Substitutions in a minibinder against a DJ-1/PfpI domain-containing protein

The binder covers an aspartate-rich surface of loops, short helices and strand segments on a DJ-1/PfpI domain-containing protein from Terasakiispira papahanaumokuakeensis. All structures and outcomes here are predictions from a model, and none has been checked by experiment.

Target sequence: MQAEVLLLIANGSEDLESVTIIDVLRRANIPLLLTSIEDNVQVTCARGTRIEADICLDALDDAAQYPMLVLPGGVEGAERLAASVQVQQRVKYQVSTGRVLAAICAAPALVLGEKGFLSGKAATCYPRFAERLGVPWQNAAVVEDGALITAQGPGSALAFALTLVTRLRDHYEAERIASEMLVSWP

Starting sequence of the 90-residue binder: HDDRELSPRQQEILEEVLRRRREREDADGDEAEFERAAREVIQAHGRVKELRDNLNDDGYDDWLEARRPYREALSKLSREDRLLIQRQLA

Structure prediction before any mutation:
């Protein structure tokens, strides 16, 4: 079974965002490859949550492509993602092939905007990073522009993840999961 | 001679990996074969890490090439044995 989503996590990734994305996508039965960008599959999140990834990024086949690439926030986590040449190459592949690219919190600004990946796109990010986004900041919890999906932060994580389910499945499936989780959606 | 000796840090990782594998109740008895496989993974990862940590414009292709032996060494292992090693790499 081939993964549909590549979720990249780093030391310092945002705990709530990371776990929320994982939980919601797995409820939707969407094959998710949880990938550490570190040397180790054990990742310590921004607030101390320890997550074991399925694999390390260095061990992935460079030719493997995924319908969706997801980048969690956390300032340190996003900085580590931004500094990774491998992550930059993965982002470049998503953009050039028109495949889904999703980022939340600090990641839209630090991993995408500052690296020039958002030119001409509608996007959002954590408000403190609005000036580093490189495009006009949209004041909405989740912003979709074609294959780009961005969100503001931890409080948007459920809406963000349900938007990912909508994109990979349909709106009905996202509503079913939201109901099971006792969340108002949309 | 020309074999790629493990660094002291890599030897510590190997020793920890071997200890943790022996602590599993299902130790299968392929200890020598696992040790050789783990040594290959640790050595190959060390080359990937060194190239990545010193990456510049001219080093990108070398770094990509170094990842192939690392992926190949990992592919010979069960998921449990691969994760056992990847929990210790640094």
């Amino acid at each position: 079974m081939q993964a549909e989503v590549l979720l990249l996590i780093a030391n310092g990734s945002e705990d709530l965002e990371s776990v929320t994305i994982i939980d919601v996508l797995r409820r939707a039965n969407i094959p998710l490859l949880l990938t550490s960008i570190e040397d180790n599959v054990q990742v310590t999140c921004a607030r101390g949550t320890r997550i074991e990834a399925d694999i390390c990024l260095d061990a992935l086949d460079d030719a493997a492509q995924y319908p969706m690439l997801v980048l969690p926030g956390g300032v340190e986590g996003a900085e580590r993602l931004a500094a990774s040449v491998q992550v930059q190459q993965r982002v470049k592949y998503q953009v050039s092939t028109g495949r889904v690219l999703a980022a939340i919190c600090a990641a839209p600004a630090l991993v995408l905007g500052e690296k020039g990946f958002l030119s001409g796109k509608a996007a959002t990010c954590y408000p403190r990073f609005a000036e580093r986004l490189g495009v006009p900041w949209q004041n909405a919890a989740v912003v979709e522009d074609g294959a780009l999906i961005t969100a503001q932060g931890p409080g948007s994580a459920l809406a963000f993840a349900l938007t990912l389910v909508t994109r990979l499945r349909d709106h009905y499936e996202a509503e079913r999961i939201a109901s099971e989780m006792l969340v108002s959606w949309p | 001679h020309d074999d790629r000796e493990l660094s002291p840090r890599q030897q510590e990782i190997l020793e920890e990996v071997l200890r943790r594998r022996r602590e599993r109740e299902d130790a299968d008895g392929d200890e020598a074969e696992f040790e050789r496989a783990a040594r290959e993974v640790i050595q190959a990862h060390g080359r990937v890490k060194e190239l990545r940590d010193n990456l510049n414009d001219d080093g990108y292709d070398d770094w990509l090439e170094a990842r192939r032996p690392y992926r190949e060494a990992l592919s010979k292992l069960s998921r449990e044995d691969r994760l056992l090693i990847q929990r210790q790499l640094a």

Binder helix 2 faces target D39 and D58, helix 3 lies across target L57 to D62 and V85 to Q89, and helix 4 and the tail follow target D39 to V41, E52 and D54. Each mutant is made from, and compared with, the best design so far, called the incumbent. All substitutions are in the binder.

D26->N may leave the binder about as potent as the incumbent. This loop position makes no persistent contact with the target as either acid or amide, so the lost charge presumably matters little. The starting design remains the incumbent.

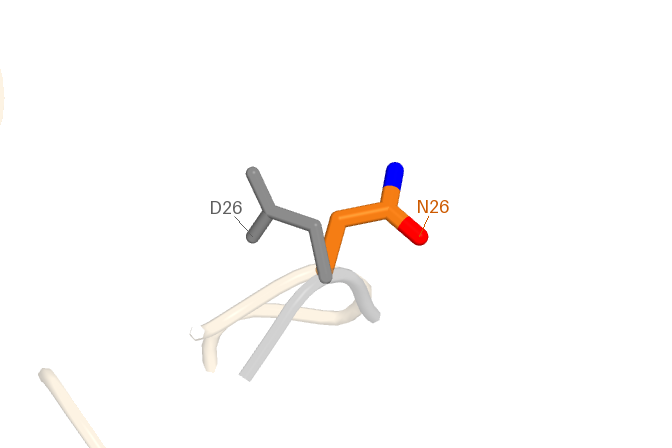
D26->N, with no target residue near enough to draw; close-ups show the old side chain in gray, the new in orange and target residues in blue. Only one of the repeated predictions is pictured each time, with dashes for its possible hydrogen bonds; some don't hold up in repeat predictions, and the text doesn't count them.

Consider R67->K + L89->Q. Predicted affinity rises, and this mutant becomes the incumbent. In helix 3, K67 keeps the arginine's salt bridge to target D62 and hydrogen bond to target Q86, while giving up hydrogen bonds to the backbone of target L57, D58 and L60. In the tail, glutamine keeps the backbone hydrogen bond to target N40 and adds a bond to the backbone of target D39. An amide may suit this polar loop, but neither substitution can be credited alone.

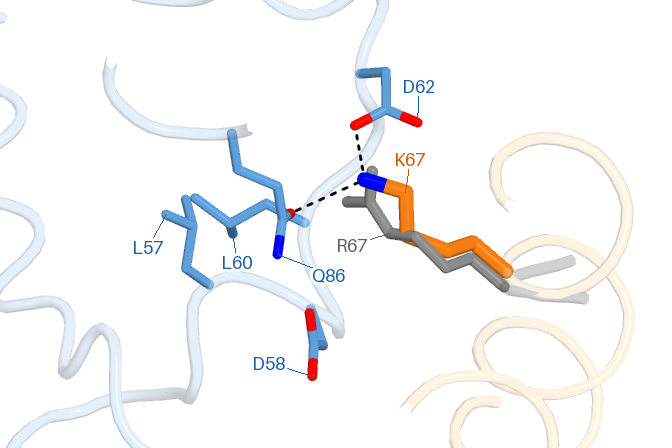
R67->K beside target L57, D58, L60, D62 and Q86.

For L74->I + R82->Y, the model gives a regression from the incumbent. Either aliphatic residue at 74 rests on target A59. In helix 4, tyrosine trades the arginine's hydrogen bond to the target D54 backbone for one to the C56 backbone, and spreads over target V41, I55 and A59. Meanwhile binder H45, K49 and R52 lose their polar bonds to target D39, which may outweigh the added packing.

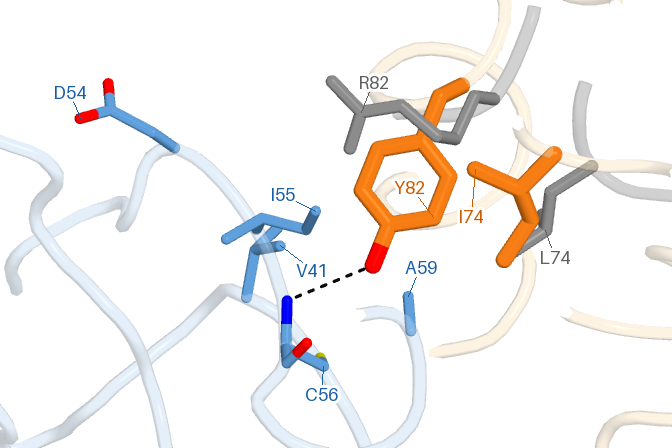
R82->Y + L74->I with target V41, D54, I55, C56 and A59.

The computed verdict on Q89->K is reduced binding. Lysine only grazes target N40, and the tail's hydrogen bonds to target D39 and N40 disappear. Binder H45 also switches its hydrogen bond from target D39 to D58. Despite the acid nearby, a positive charge here apparently cannot make up for a loosened tail.

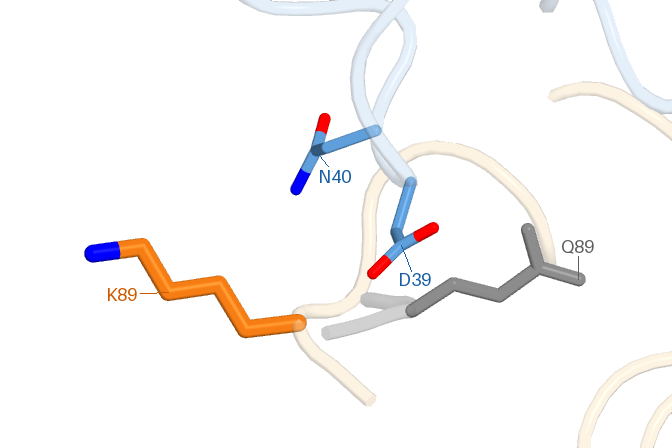
Q89->K near target D39 and N40.

The L64->I + Q89->F mutant is expected to bind about as well as the incumbent, which is retained. Position 64 in helix 3 only brushes target D62 either way. F89 lies against target D39 and preserves the backbone hydrogen bond to target N40, suggesting that packing can stand in for the glutamine's bond to D39.

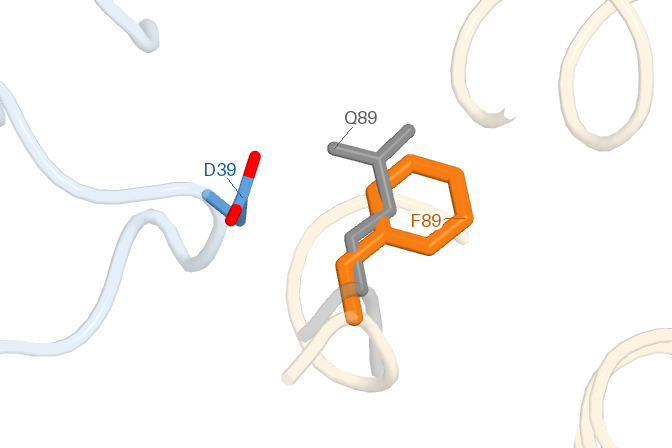
Q89->F beside target D39.

The K49->Y mutant is modelled as a far weaker binder than the incumbent. K49, in helix 2, forms a salt bridge with target D39, which a neutral aromatic ring cannot reproduce. The model finds no reliable binding arrangement, so the lost charge pair is a plausible cause but cannot be separated from the added bulk.

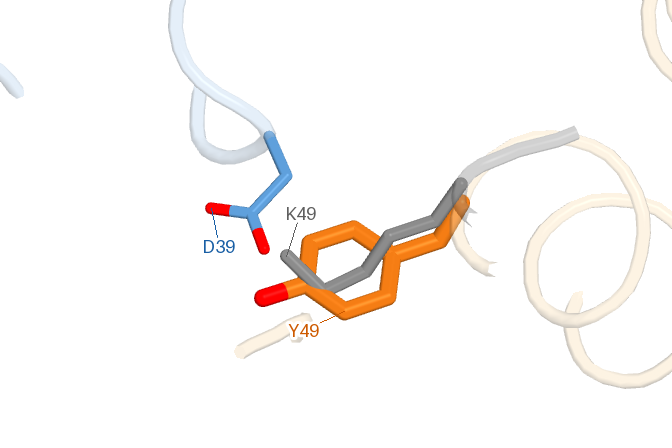
K49->Y with target D39.

K49->N + R82->L may render the binder much less potent than the incumbent. Asparagine lacks the charge to pair with target D39, and leucine cannot make the arginine's side-chain hydrogen bond to the target D54 backbone. The complex cannot be placed with confidence, and either change could be responsible.

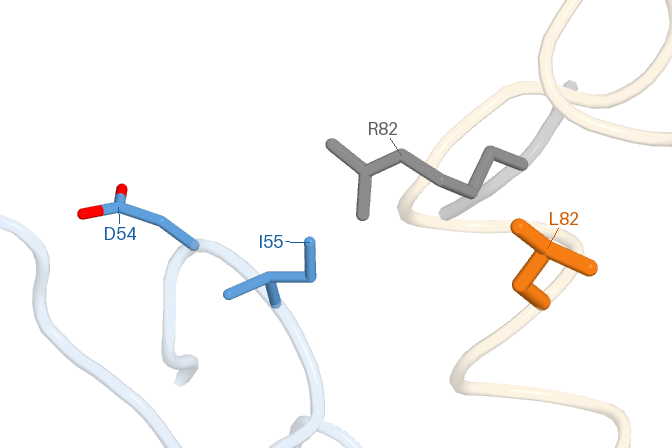
R82->L, overlaid on the earlier design's pose, with target D54 and I55.

With L74->Q + R87->W, predicted affinity falls sharply. Glutamine largely withdraws from target A59, a small nonpolar partner that probably suits leucine better. In helix 4, tryptophan leans on target N40 and Q42 but forfeits the arginine's salt bridge to target E52 and its backbone hydrogen bond to N40. Binder H45 also leaves target D39, and binder Y60 leaves target V85. New contacts, including a salt bridge from binder R71 to target D61, apparently do not compensate.

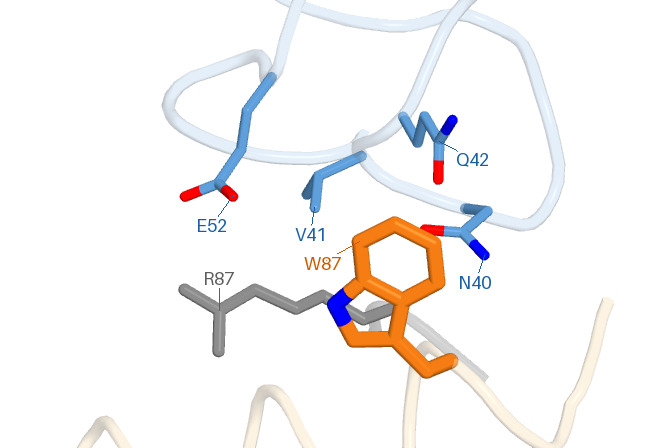
R87->W among target N40, V41, Q42 and E52.

For K67->R + Q88->N, the computed result is a large regression, with no dependable model of the complex. K67 had engaged target D58, D62 and Q86, whereas binder Q88 only skimmed target N40. That casts suspicion on position 67, yet arginine was well accommodated there in the starting design, so the contacts do not explain the loss.

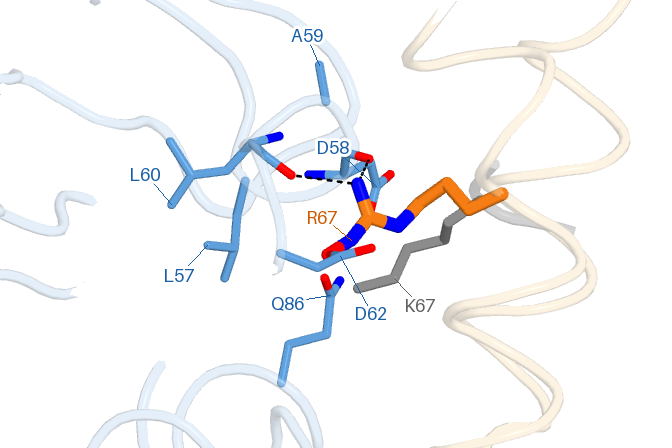
K67->R with target L57, D58, A59, L60, D62 and Q86.

The predicted verdict on K49->I is greatly reduced binding. Isoleucine still touches target D39, but the salt bridge is gone, as is the hydrogen bond from binder H45 to the same aspartate. Aromatic, polar and aliphatic replacements have now all accompanied large losses, the polar one in a double mutant, which suggests that position 49 needs its positive charge.

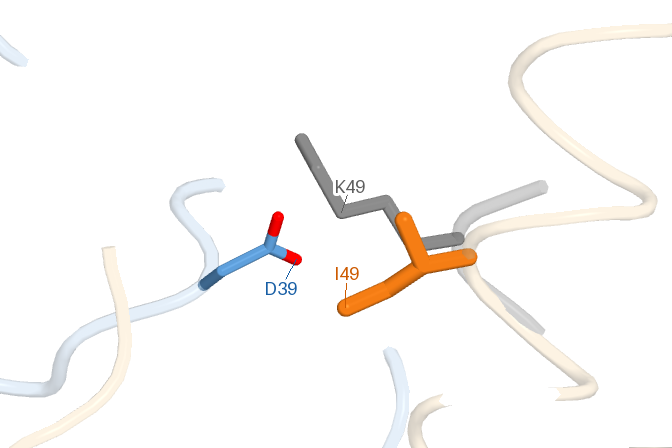
K49->I next to target D39.

The R71->N mutant is expected to be a much worse binder than the incumbent. From helix 3, the long arginine lies along target A59, L60 and D61. Asparagine probably lacks both the reach to cover this stretch and the charge to complement it, although the modelled arrangement is too uncertain to show this.

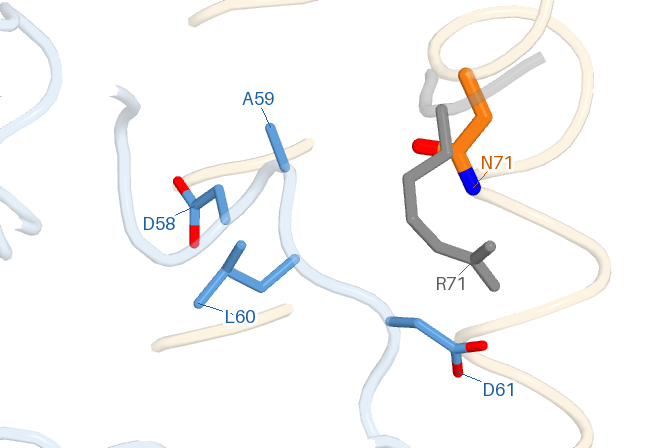
R71->N, superposed on the earlier design's pose, with target D58, A59, L60 and D61.

The W63->F mutant is modelled as a stronger binder and becomes the incumbent. In helix 3, tryptophan contacted target V85 and Q86, and phenylalanine keeps only Q86. Binder H45 moves its hydrogen bond from target D39 to D58, and binder K49 settles against D39. The smaller ring may let the helices seat better, but similar shifts accompanied the loss with Q89->K, so they do not explain the gain by themselves.

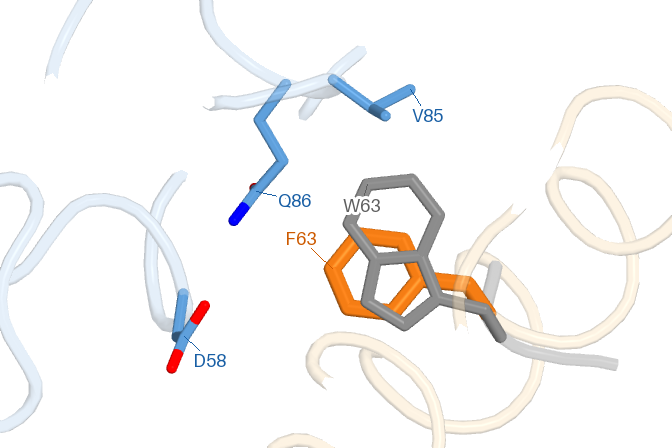
W63->F with target D58, V85 and Q86.

E31->Q + Q88->N may leave potency essentially unchanged, and the incumbent stands. Position 31 in helix 2 has no lasting target contact, and either amide at 88 only grazes target N40. Binder Q86 gains a contact with target C56, to no evident benefit. Asparagine at 88 is thus tolerated, at least in this background.

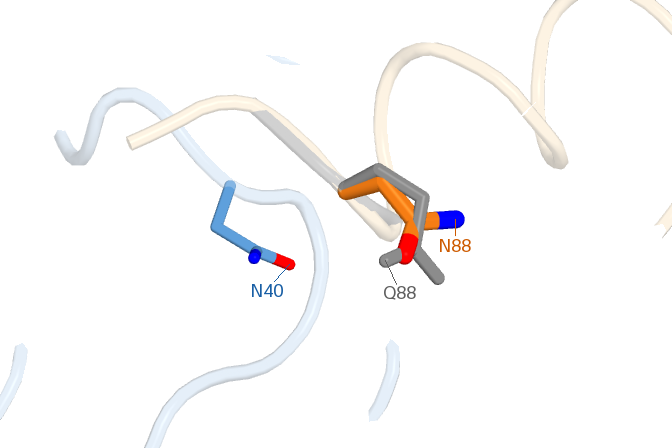
Q88->N near target N40.

Consider Y60->M + A90->R. Predicted affinity is neither raised nor lowered appreciably, and the pair is not kept. In helix 3, methionine retains the tyrosine's contact with target V85 but not with target Q89, while the terminal residue stays marginal to target D39. Contacts from binder R52 to target D58 and binder L64 to target D62 also loosen. Covering the valine may be enough at position 60.

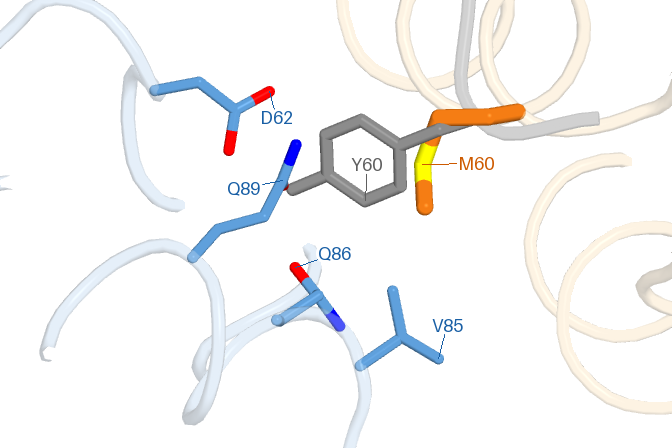
Y60->M with target D62, V85, Q86 and Q89.

For binder Q86->R, the model gives a steep regression from the incumbent. This helix 4 glutamine lies against target V41, and the two backbones share a hydrogen bond. A larger, charged side chain might disturb that close approach, but no trustworthy arrangement emerges to confirm it.

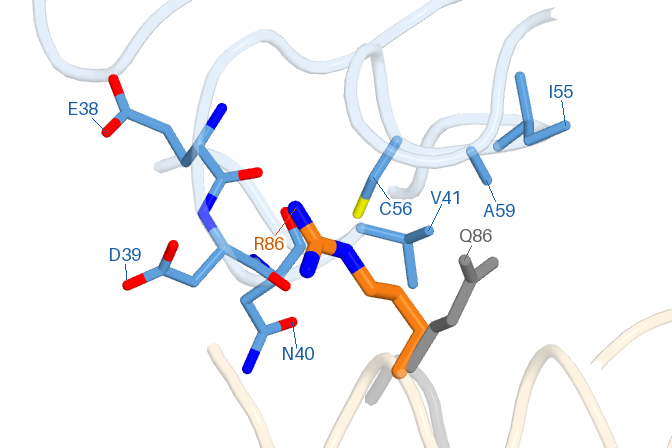
Binder Q86->R, laid onto the earlier design's pose, with target E38 to V41, I55, C56 and A59.

The computed verdict on E40->K + Y60->M is roughly unchanged binding, so the incumbent stays. Binder position 40 in helix 2 makes no sustained target contact with either charge. Methionine again covers target V85 and relinquishes target Q89, supporting the inference that position 60 need not be aromatic.

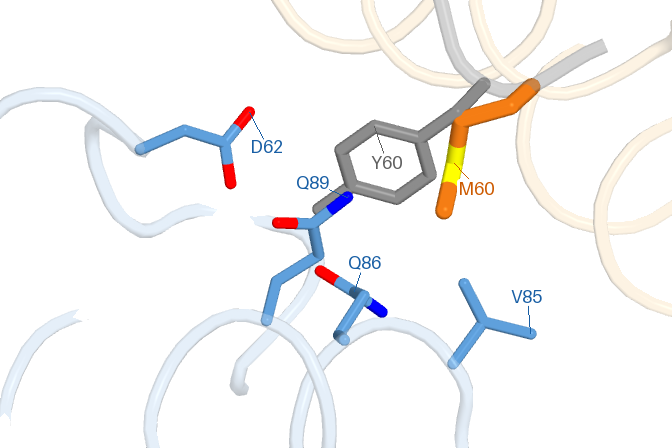
Y60->M beside target D62, V85, Q86 and Q89.

The A90->R mutant is expected to bind about as well as the incumbent and is not adopted. Like alanine, the terminal arginine has only slight contact with target D39. It forms no salt bridge, so proximity to an acid does not seem sufficient to make a charge useful.

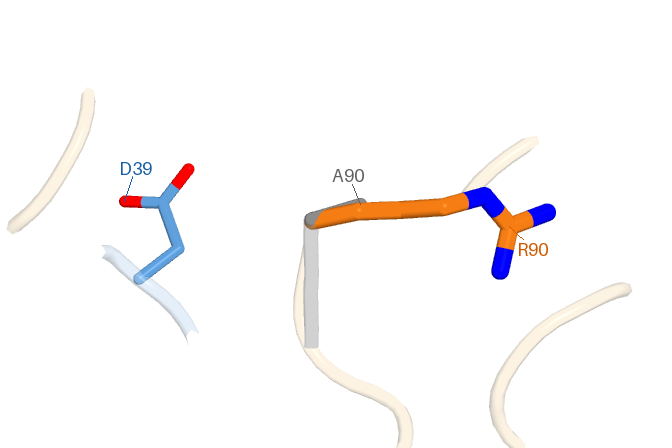
A90->R near target D39.

The L83->A + R87->L mutant is modelled as a far weaker binder than the incumbent. In helix 4, alanine abandons the leucine's contact with target V41. L87 reaches that valine and keeps the backbone hydrogen bond to target N40, but cannot pair with target E52. The salt bridge from binder R71 to target D61 and the hydrogen bond from binder R82 to target D54 also vanish. Both replacements of R87 lose the E52 bridge and fare poorly, though neither is tested alone.

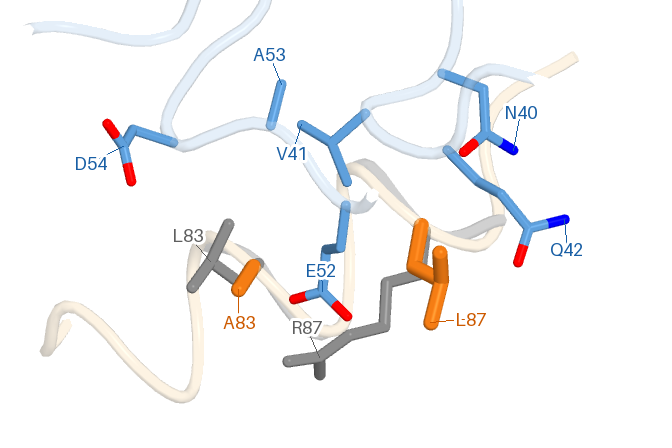
R87->L + L83->A with target N40, V41, Q42, E52, A53 and D54.

The best design overall carries W63->F + R67->K + L89->Q. Its interface is modelled with confidence, and it is predicted to bind far better than the starting design.

Final sequence: HDDRELSPRQQEILEEVLRRRREREDADGDEAEFERAAREVIQAHGRVKELRDNLNDDGYDDFLEAKRPYREALSKLSREDRLLIQRQQA

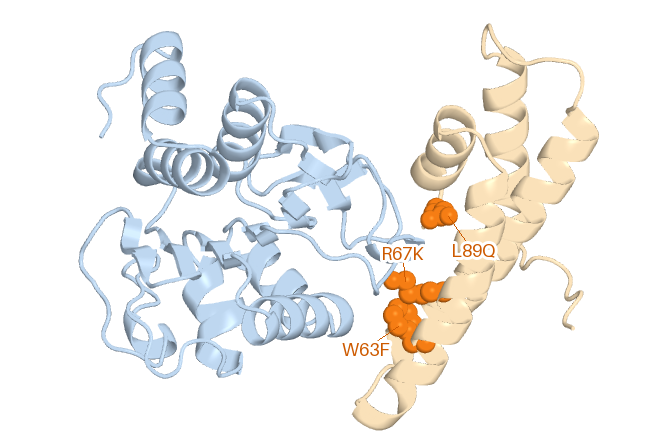
The final complex, with the target in pale blue, the binder in pale orange and side chains that differ from the start as orange spheres.

The predictions favor a binder that meets this target's acids with long, positive side chains. The clearest cases are binder K49 against target D39 and binder R71 along target A59 to D61. Binder K67 at target D62, R87 at target E52 and R82 at the target D54 backbone have support only from combined substitutions. Binder R52 and R79 supply further salt bridges but are never varied.

Between these charges, the predictions favor moderately sized nonpolar residues: phenylalanine over tryptophan at binder 63, tyrosine or methionine at 60 over target V85, and probably leucine at 74 and 83 against target A59 and V41. They also favor keeping the backbone hydrogen bonds to target N40 and V41, with glutamine at binder 86 and glutamine or phenylalanine at 89. They disfavor removing the charge at 49, shortening 71 to asparagine, and introducing arginine at 86 or lysine at 89. Changing the charge at binder positions 26, 31, 40 or 90, which make little or no contact, offers no predicted benefit.